Substitutions in a minibinder against a DUF5004 domain-containing protein from Flavobacteriales

Target sequence: MNIAKHITLASMALLVLGGWMGCKPELQGELGEPFNKLEGMIGVWEMGSFSQTDLQSPLTEVRDLSEVYIDGMVTPLQIILNEDFTYSVSIEKGRNYFGDGGRWSLDDEERPTFLILATENADGMPLDTLQYNLGAVVRPHDNLLDIVYDRPCDGSPVLAYTFSFNRQ

Starting binder sequence: PTQEEQIQALLQQIKELWERRGERLLQLAKDAGGDWENFDRLFDREFEEYIRELRALRRQIAAVRQ

Here is the predicted structure of the unmutated complex.
């Protein structure tokens, strides 16, 4: 229990700063949120769903394709993001959109938009660089991670594939 | 039919197009039998046909709206 950490604070921090009480305040320090996005990305991420969104339909259609990657599998697809910025992929079925392994990074450590995967061969030599959108809300501290591939046609994105992961 | 009724009929056609193509994609995945490269090629073909049909329907909606 971090009772002393309250410092008996009234938050006081000052409710009056009422401007920061609405909706709910994030008090300082001890309420330490949000979590560092880079640190939050580290972990073993197992796919829970896979969907396809039509980016050009006025009806905003979404199709669930999870069956392609999950049904009948012992272990669904996993992406492992390591603290040393290496990554690896475990996949039994379906197309591998992520490469077999290499290095990972973010375009911005505090407000990431893209996950960057620099794929490597078995000797550690670079093969390719993949760049995937992280979706509209990046909250790895909630043990959720979306990775989005915008599939183009004639230079314009027309379908989005969303790979939705849970931290293991 | 009114302008709104024409637009709603076209939107229904877009919905049916999306559903029909989705059923086809799932069937292709089931028939792939682990041949994911062949699935990917067939998927790209279905994708191109879908986009062509969708753009035609969107053009018809634009024509109704003037």
């Amino acid at each position: 229990m971090n009772i002393a950490k309250h410092i008996t604070l009234a938050s006081m921090a000052l409710l009056v700063l009422g401007g920061w009480m609405g909706c709910k305040p994030e008090l300082q320090g001890e309420l330490g949120e949000p979590f560092n996005k880079l640190e939050g990305m580290i972990g073993v991420w197992e796919m829970g769903s896979f969907s396809q969104t039509d980016l050009q339909s006025p009806l905003t259609e979404v199709r669930d394709l999870s069956e392609v990657y999950i049904d009948g599998m012992v272990t669904p697809l996993q992406i492992i993001l390591n603290e040393d910025f290496t990554y690896s992929v475990s996949i039994e079925k379906g197309r591998n959109y992520f490469g077999d392994g290499g290095r990972w990074s973010l375009d911005d450590e505090e407000r990431p938009t893209f996950l960057i995967l620099a794929t490597e061969n078995a000797d550690g030599m670079p093969l390719d660089t993949l760049q995937y959108n992280l979706g509209a809300v990046v909250r790895p501290h909630d043990n959720l991670l979306d990775i989005v591939y915008d599939r183009p046609c004639d230079g314009s994105p027309v379908l989005a594939y969303t790979f939705s992961f849970n931290r293991q | 039919p009114t302008q709104e009724e024409q637009i709603q009929a076209l939107l229904q056609q877009i919905k049916e197009l999306w559903e029909r193509r989705g059923e086809r994609l799932l069937q292709l995945a089931k028939d792939a039998g682990g041949d994911w490269e062949n699935f990917d090629r067939l998927f790209d073909r279905e994708f191109e046909e879908y986009i062509r049909e969708l753009r035609a329907l969107r053009r018809q909606i634009a024509a109704v709206r003037q």

The 66-residue binder laid two helices across a site made of strands, loops and a little helix. On its first helix, L11 and I14 rested on target P58 and L59, and W18 lay across the strands around target Q52 and R63. Its second helix ran past target R95, R151, Y161 and L159 to the loop holding Q56. All structures and binding effects described here came from computation, not experiment.

The first variant made the binder substitution F47E on the second helix, where the phenylalanine had rested against target C153, V158 and L159. With F47E, the binder was predicted to grip the target far better. The glutamate formed a salt bridge with target R63, hydrogen-bonded to Q52 and Y161, and lay against R151 and L159. A position that had looked hydrophobic was thus within reach of polar and positive partners, which probably suited a carboxylate better than a ring. This variant became the current lead.

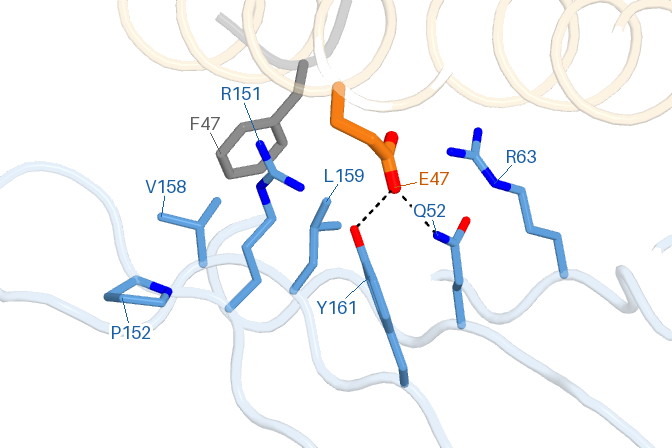
F47E is shown with the old side chain in gray, the new one in orange, and target Q52, R63, R151, L159 and Y161 among the residues in blue. Dashes in these pictures mark polar contacts in a single prediction; the text follows the consensus of the predictions, so the two can differ.

F39M replaced a second-helix phenylalanine that touched target V68. In the model, the substitution greatly destabilized the complex and was not kept. Methionine still reached V68, but binder L25 lost its contact with target L65. A flexible chain may have supported the surrounding packing less well than a rigid ring, though the contacts changed little for so large a loss.

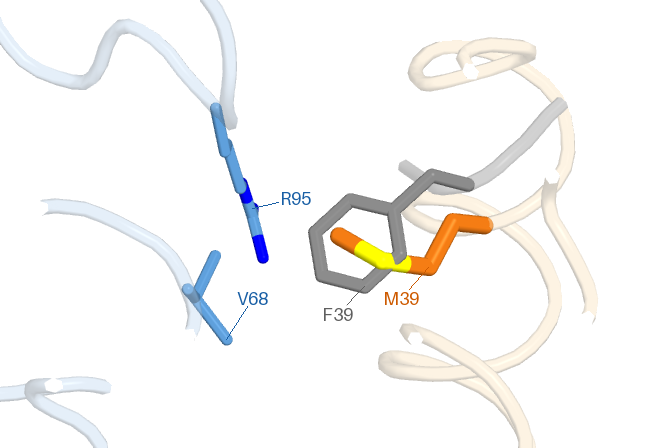
F39M is shown beside target V68 and R95.

L25Q changed the first-helix leucine that lay against target L65. When it was modeled, the complex was strongly destabilized, and the current lead stood. No reliable bound arrangement emerged, so there were no new contacts to read. A polar amide may have been a poor replacement for leucine in a nonpolar spot.

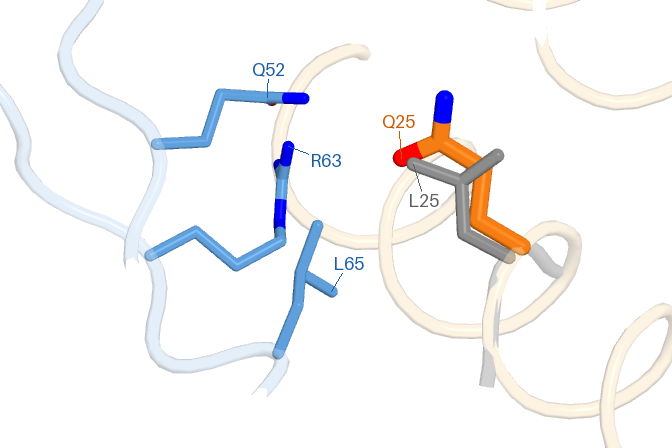
L25Q is shown with target Q52, R63 and L65.

G22K put a lysine on the first helix where glycine had only grazed target R63 and L65. Predicted binding dropped sharply, and glycine stayed. The lysine made contact with both residues, a reminder that more contact need not mean a better interface. Its length may have crowded the surface, and its positive charge was probably unwelcome beside an arginine.

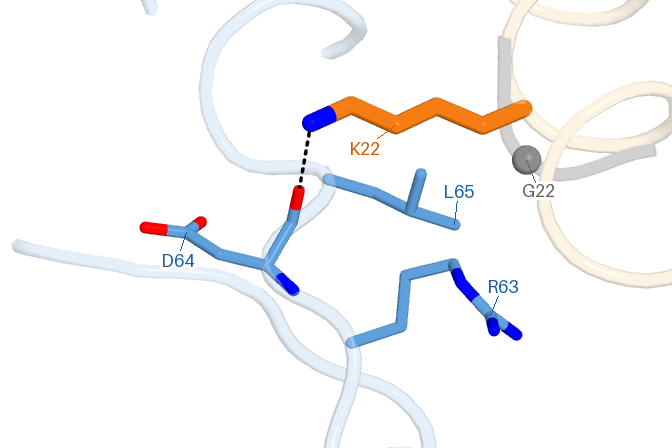
G22K is shown with target R63, D64 and L65.

F43W enlarged a second-helix ring that, in the current lead, touched target Y161. With this substitution, the binder was predicted to hold the target better. The tryptophan spread across target F50, L65, V68, R95 and Y161 and made hydrogen bonds to Y97 and Y161. Nearby, binder E47 gained a salt bridge to target R151 and packing against Y161, while binder F39 reached target G94.

Some contacts were given up: binder W18 left target L159, binder L25 left target L65, and binder D44 lost its salt bridge to target R151. The larger indole probably repaid these losses by filling a partly aromatic hollow and offering an NH group that phenylalanine lacks. The variant, carrying F47E and F43W, became the current lead.

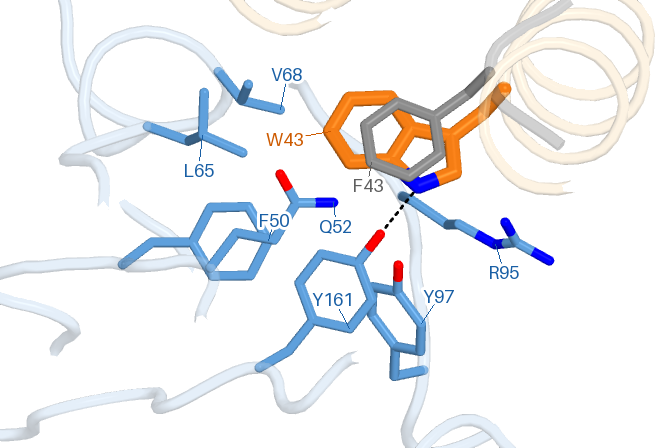
F43W is shown among target F50, L65, V68, R95, Y97 and Y161.

L26E placed an acid on the first helix where leucine had leaned on target L65. The computed outcome was a much less stable complex, and the variant was set aside. The glutamate only brushed target D64 and L65. Binder F39 lost contact with target R95, although binder D44 regained its salt bridge to target R151. The likely cost was the loss of leucine-to-leucine packing, perhaps worsened by a negative charge near target D64.

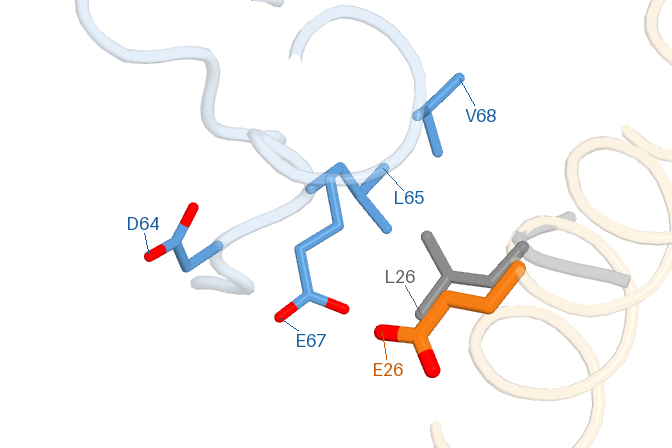
L26E is shown with target D64, L65, E67 and V68.

L26V exchanged the same leucine, still against target L65, for a smaller hydrophobic residue. When L26V was modeled, the complex was destabilized, so leucine was retained. Valine touched target E67 instead, and binder W43 also lost target L65, while binder E47 gained a hydrogen bond to target Y97. Together, the two substitutions at this position suggested that nonpolar character helped, but that the side chain also needed enough reach to cover L65.

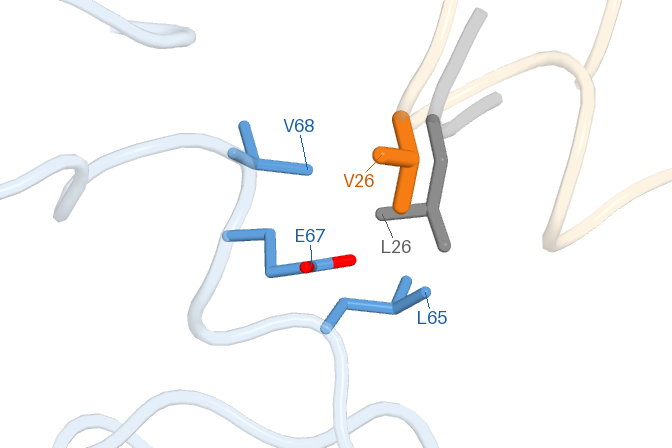
L26V is shown with target L65, E67 and V68.

E47L replaced the binder glutamate that by now lay against target R151, L159 and Y161, with a salt bridge to R151 and a hydrogen bond to Y161. Binding fell steeply, according to the model, and the current lead was unchanged. Leucine kept only the packing against R151. Binder W43 lost its packing on target Y161, though binder W18 recovered target L159. Both phenylalanine and leucine had now fared much worse here than glutamate, which pointed to charge and hydrogen bonding as the useful properties.

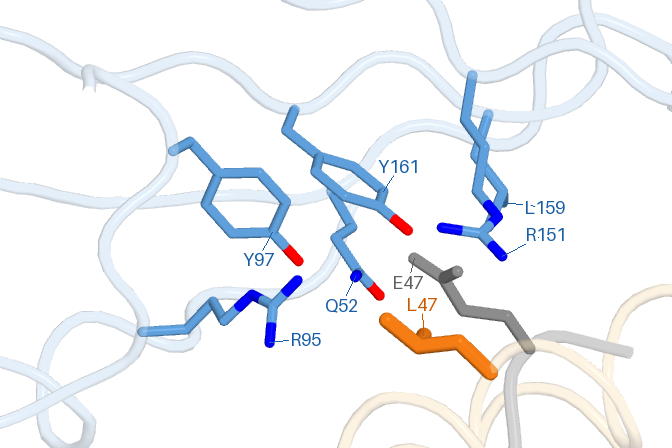
E47L is shown with target R95, Y97, R151, L159 and Y161.

G22W put a tryptophan in place of the binder glycine that skimmed target R63 and L65. With G22W, the binder was predicted to grip the target far worse, and the substitution was dropped. The model could not settle on a trustworthy placement. Since a charged chain and a neutral ring had both done badly, lack of room was the simplest shared explanation, although no small side chain was tested.

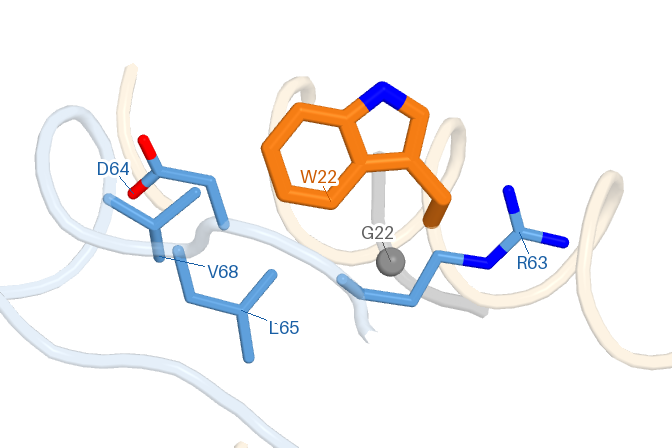
G22W is shown with target R63, D64, L65 and V68.

D40Q swapped a second-helix aspartate, which lay against target R95 and formed a salt bridge with it, for a neutral amide. The predicted outcome was a large destabilization, so aspartate remained. Glutamine still touched R95 and hydrogen-bonded to it, while farther away binder I14 lost target P58. A neutral hydrogen bond apparently could not stand in for a negative charge near this arginine.

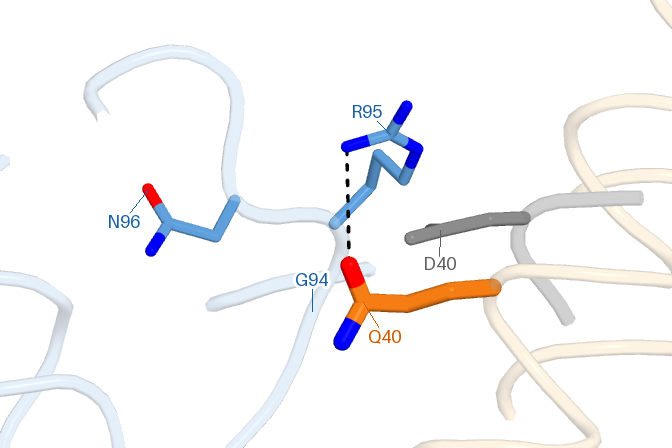
D40Q is shown beside target G94, R95 and N96.

K30R altered a first-helix lysine that made only glancing contact with target E67 in the current lead. When it was modeled, the complex was essentially unaffected. Arginine did form a salt bridge with E67, but an ion pair at the edge of an interface competes with water and may add little. The substitution was not carried forward.

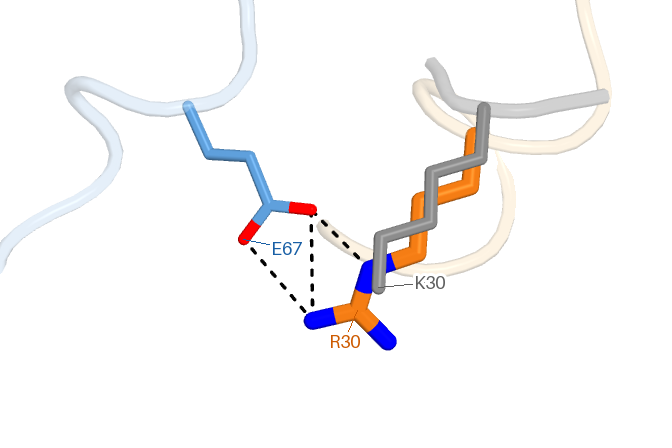
K30R is shown with target E67.

E47D shortened the binder acid that paired with target R151, hydrogen-bonded to Y161 and packed against both of them and L159. Modeled binding dropped, and glutamate was kept. Aspartate preserved the salt bridge and the hydrogen bond but no longer packed against Y161, and binder W43 lost target R95. New contacts from binder D44 to target R151 and from binder I51 to target L159 did not make up the difference. The loss was milder than with leucine, suggesting that charge supplied part of the benefit and glutamate's extra methylene improved the fit.

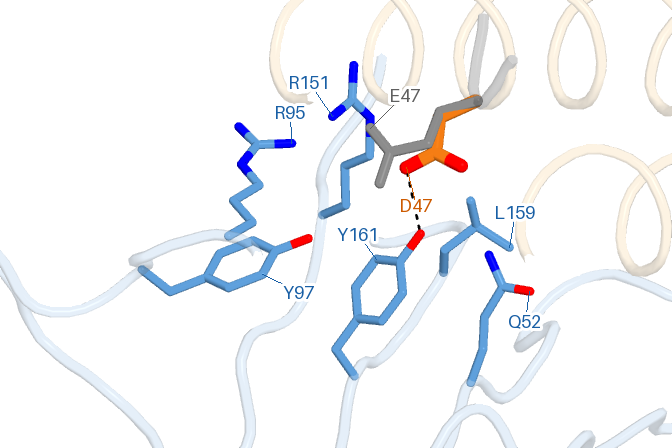
E47D is shown with target R95, Y97, R151, L159 and Y161.

R58N changed an arginine, late in the second helix, that hydrogen-bonded to target Q56. With R58N, the binder was expected to grip the target better. Asparagine bonded to the backbone of Q56. Binder R55 gave up its contact with target C153 and its salt bridge to D154 for hydrogen bonds to the backbones of D154 and S156, and binder I51 gained target L159. The shorter side chain may have let this end of the helix sit more snugly against the loops. This variant became the current lead, adding R58N to F47E and F43W.

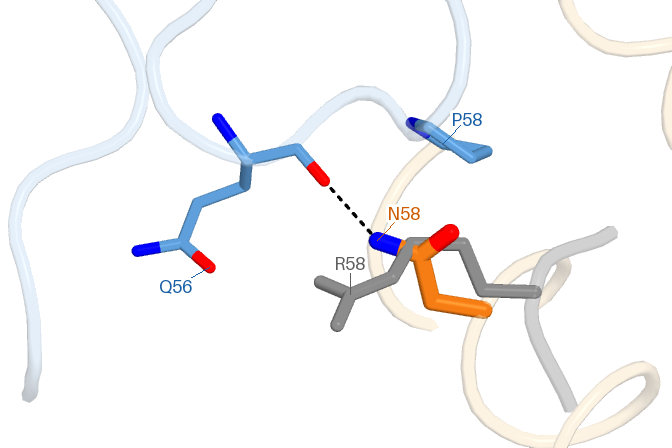
R58N is shown with target Q56 and P58.

Q60E added a negative charge at a second-helix position with no lasting target contact. In the model, it left the stability of the complex about unchanged. The glutamate found no steady partner either, presumably because it lay too far from the target, and it was not adopted.

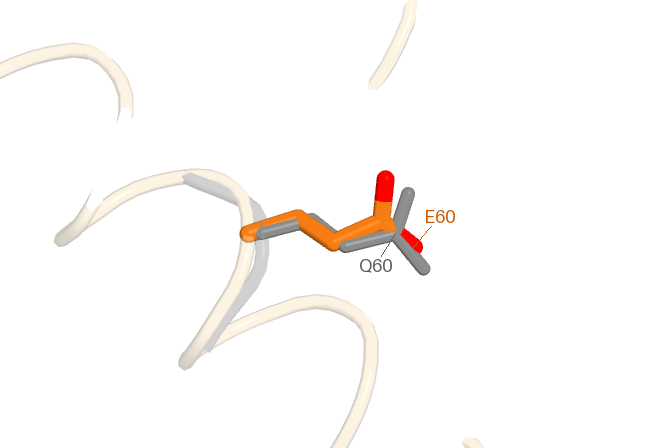
Q60E is shown with no target residue near enough to be drawn.

I14L changed the branching of a first-helix side chain that rested on target P58 and L59. When it was modeled, the complex was about as stable as before. Leucine kept P58 and lost L59, while binder L54 picked up target D54 and V158. These small shifts may have offset one another, and isoleucine stayed.

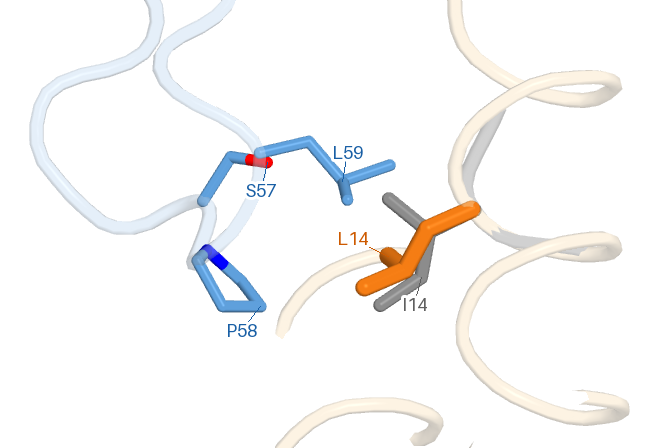
I14L is shown with target S57, P58 and L59.

E19D shortened a first-helix acid that scarcely reached target R63. Predicted binding held steady, and the current lead was retained. Aspartate was just as marginal a neighbor to R63, so there was probably little interaction to gain or lose.

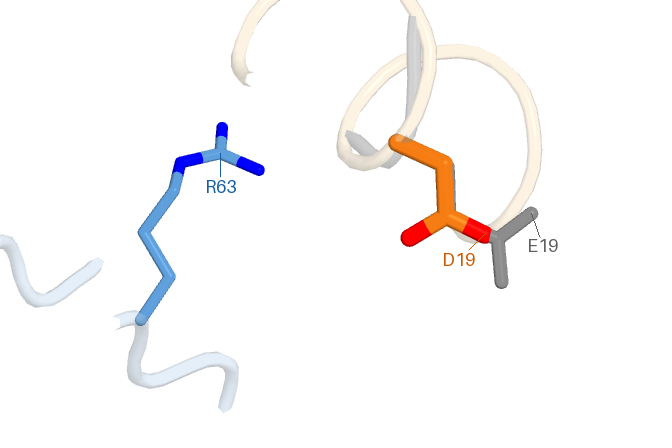
E19D is shown beside target R63.

The best design overall carried F47E, F43W and R58N. It was predicted to bind far better than the starting binder, and its interface was modeled with confidence.

Final binder sequence: PTQEEQIQALLQQIKELWERRGERLLQLAKDAGGDWENFDRLWDREEEEYIRELRALNRQIAAVRQ

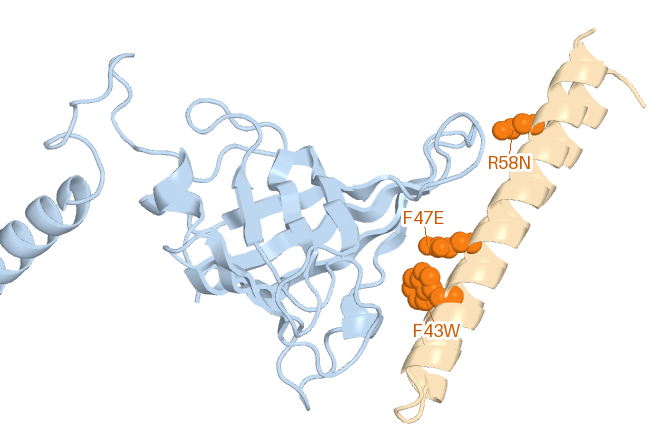
The final complex is shown with the target in pale blue, the binder in pale orange, and the side chains that differ from the start as orange spheres.

The predictions favored a binder centered on two second-helix residues: tryptophan at 43, filling the hollow lined by target F50, L65, V68 and Y161, and glutamate at 47, reaching target R151 and Y161. They also favored negative charge facing target R95 and R151. Aspartate was much preferred to glutamine at binder position 40, although in the final model the salt bridges to these arginines came from binder D44, E47 and E48. Phenylalanine was preferred to methionine at binder position 39, and asparagine to arginine at 58. Binder L11, W18, W36 and Y50 also contacted the target in both the starting and final models, but were never varied.

On the binder's first helix, the predictions favored glycine at 22 and leucine at 25 and 26, near target L65, while the modest changes tried at binder positions 14, 19, 30 and, on the second helix, 60 made little difference. They argued against bulk at 22, a polar residue at 25, an acidic or shorter one at 26, a neutral amide at 40, and a hydrophobic or shortened side chain at 47.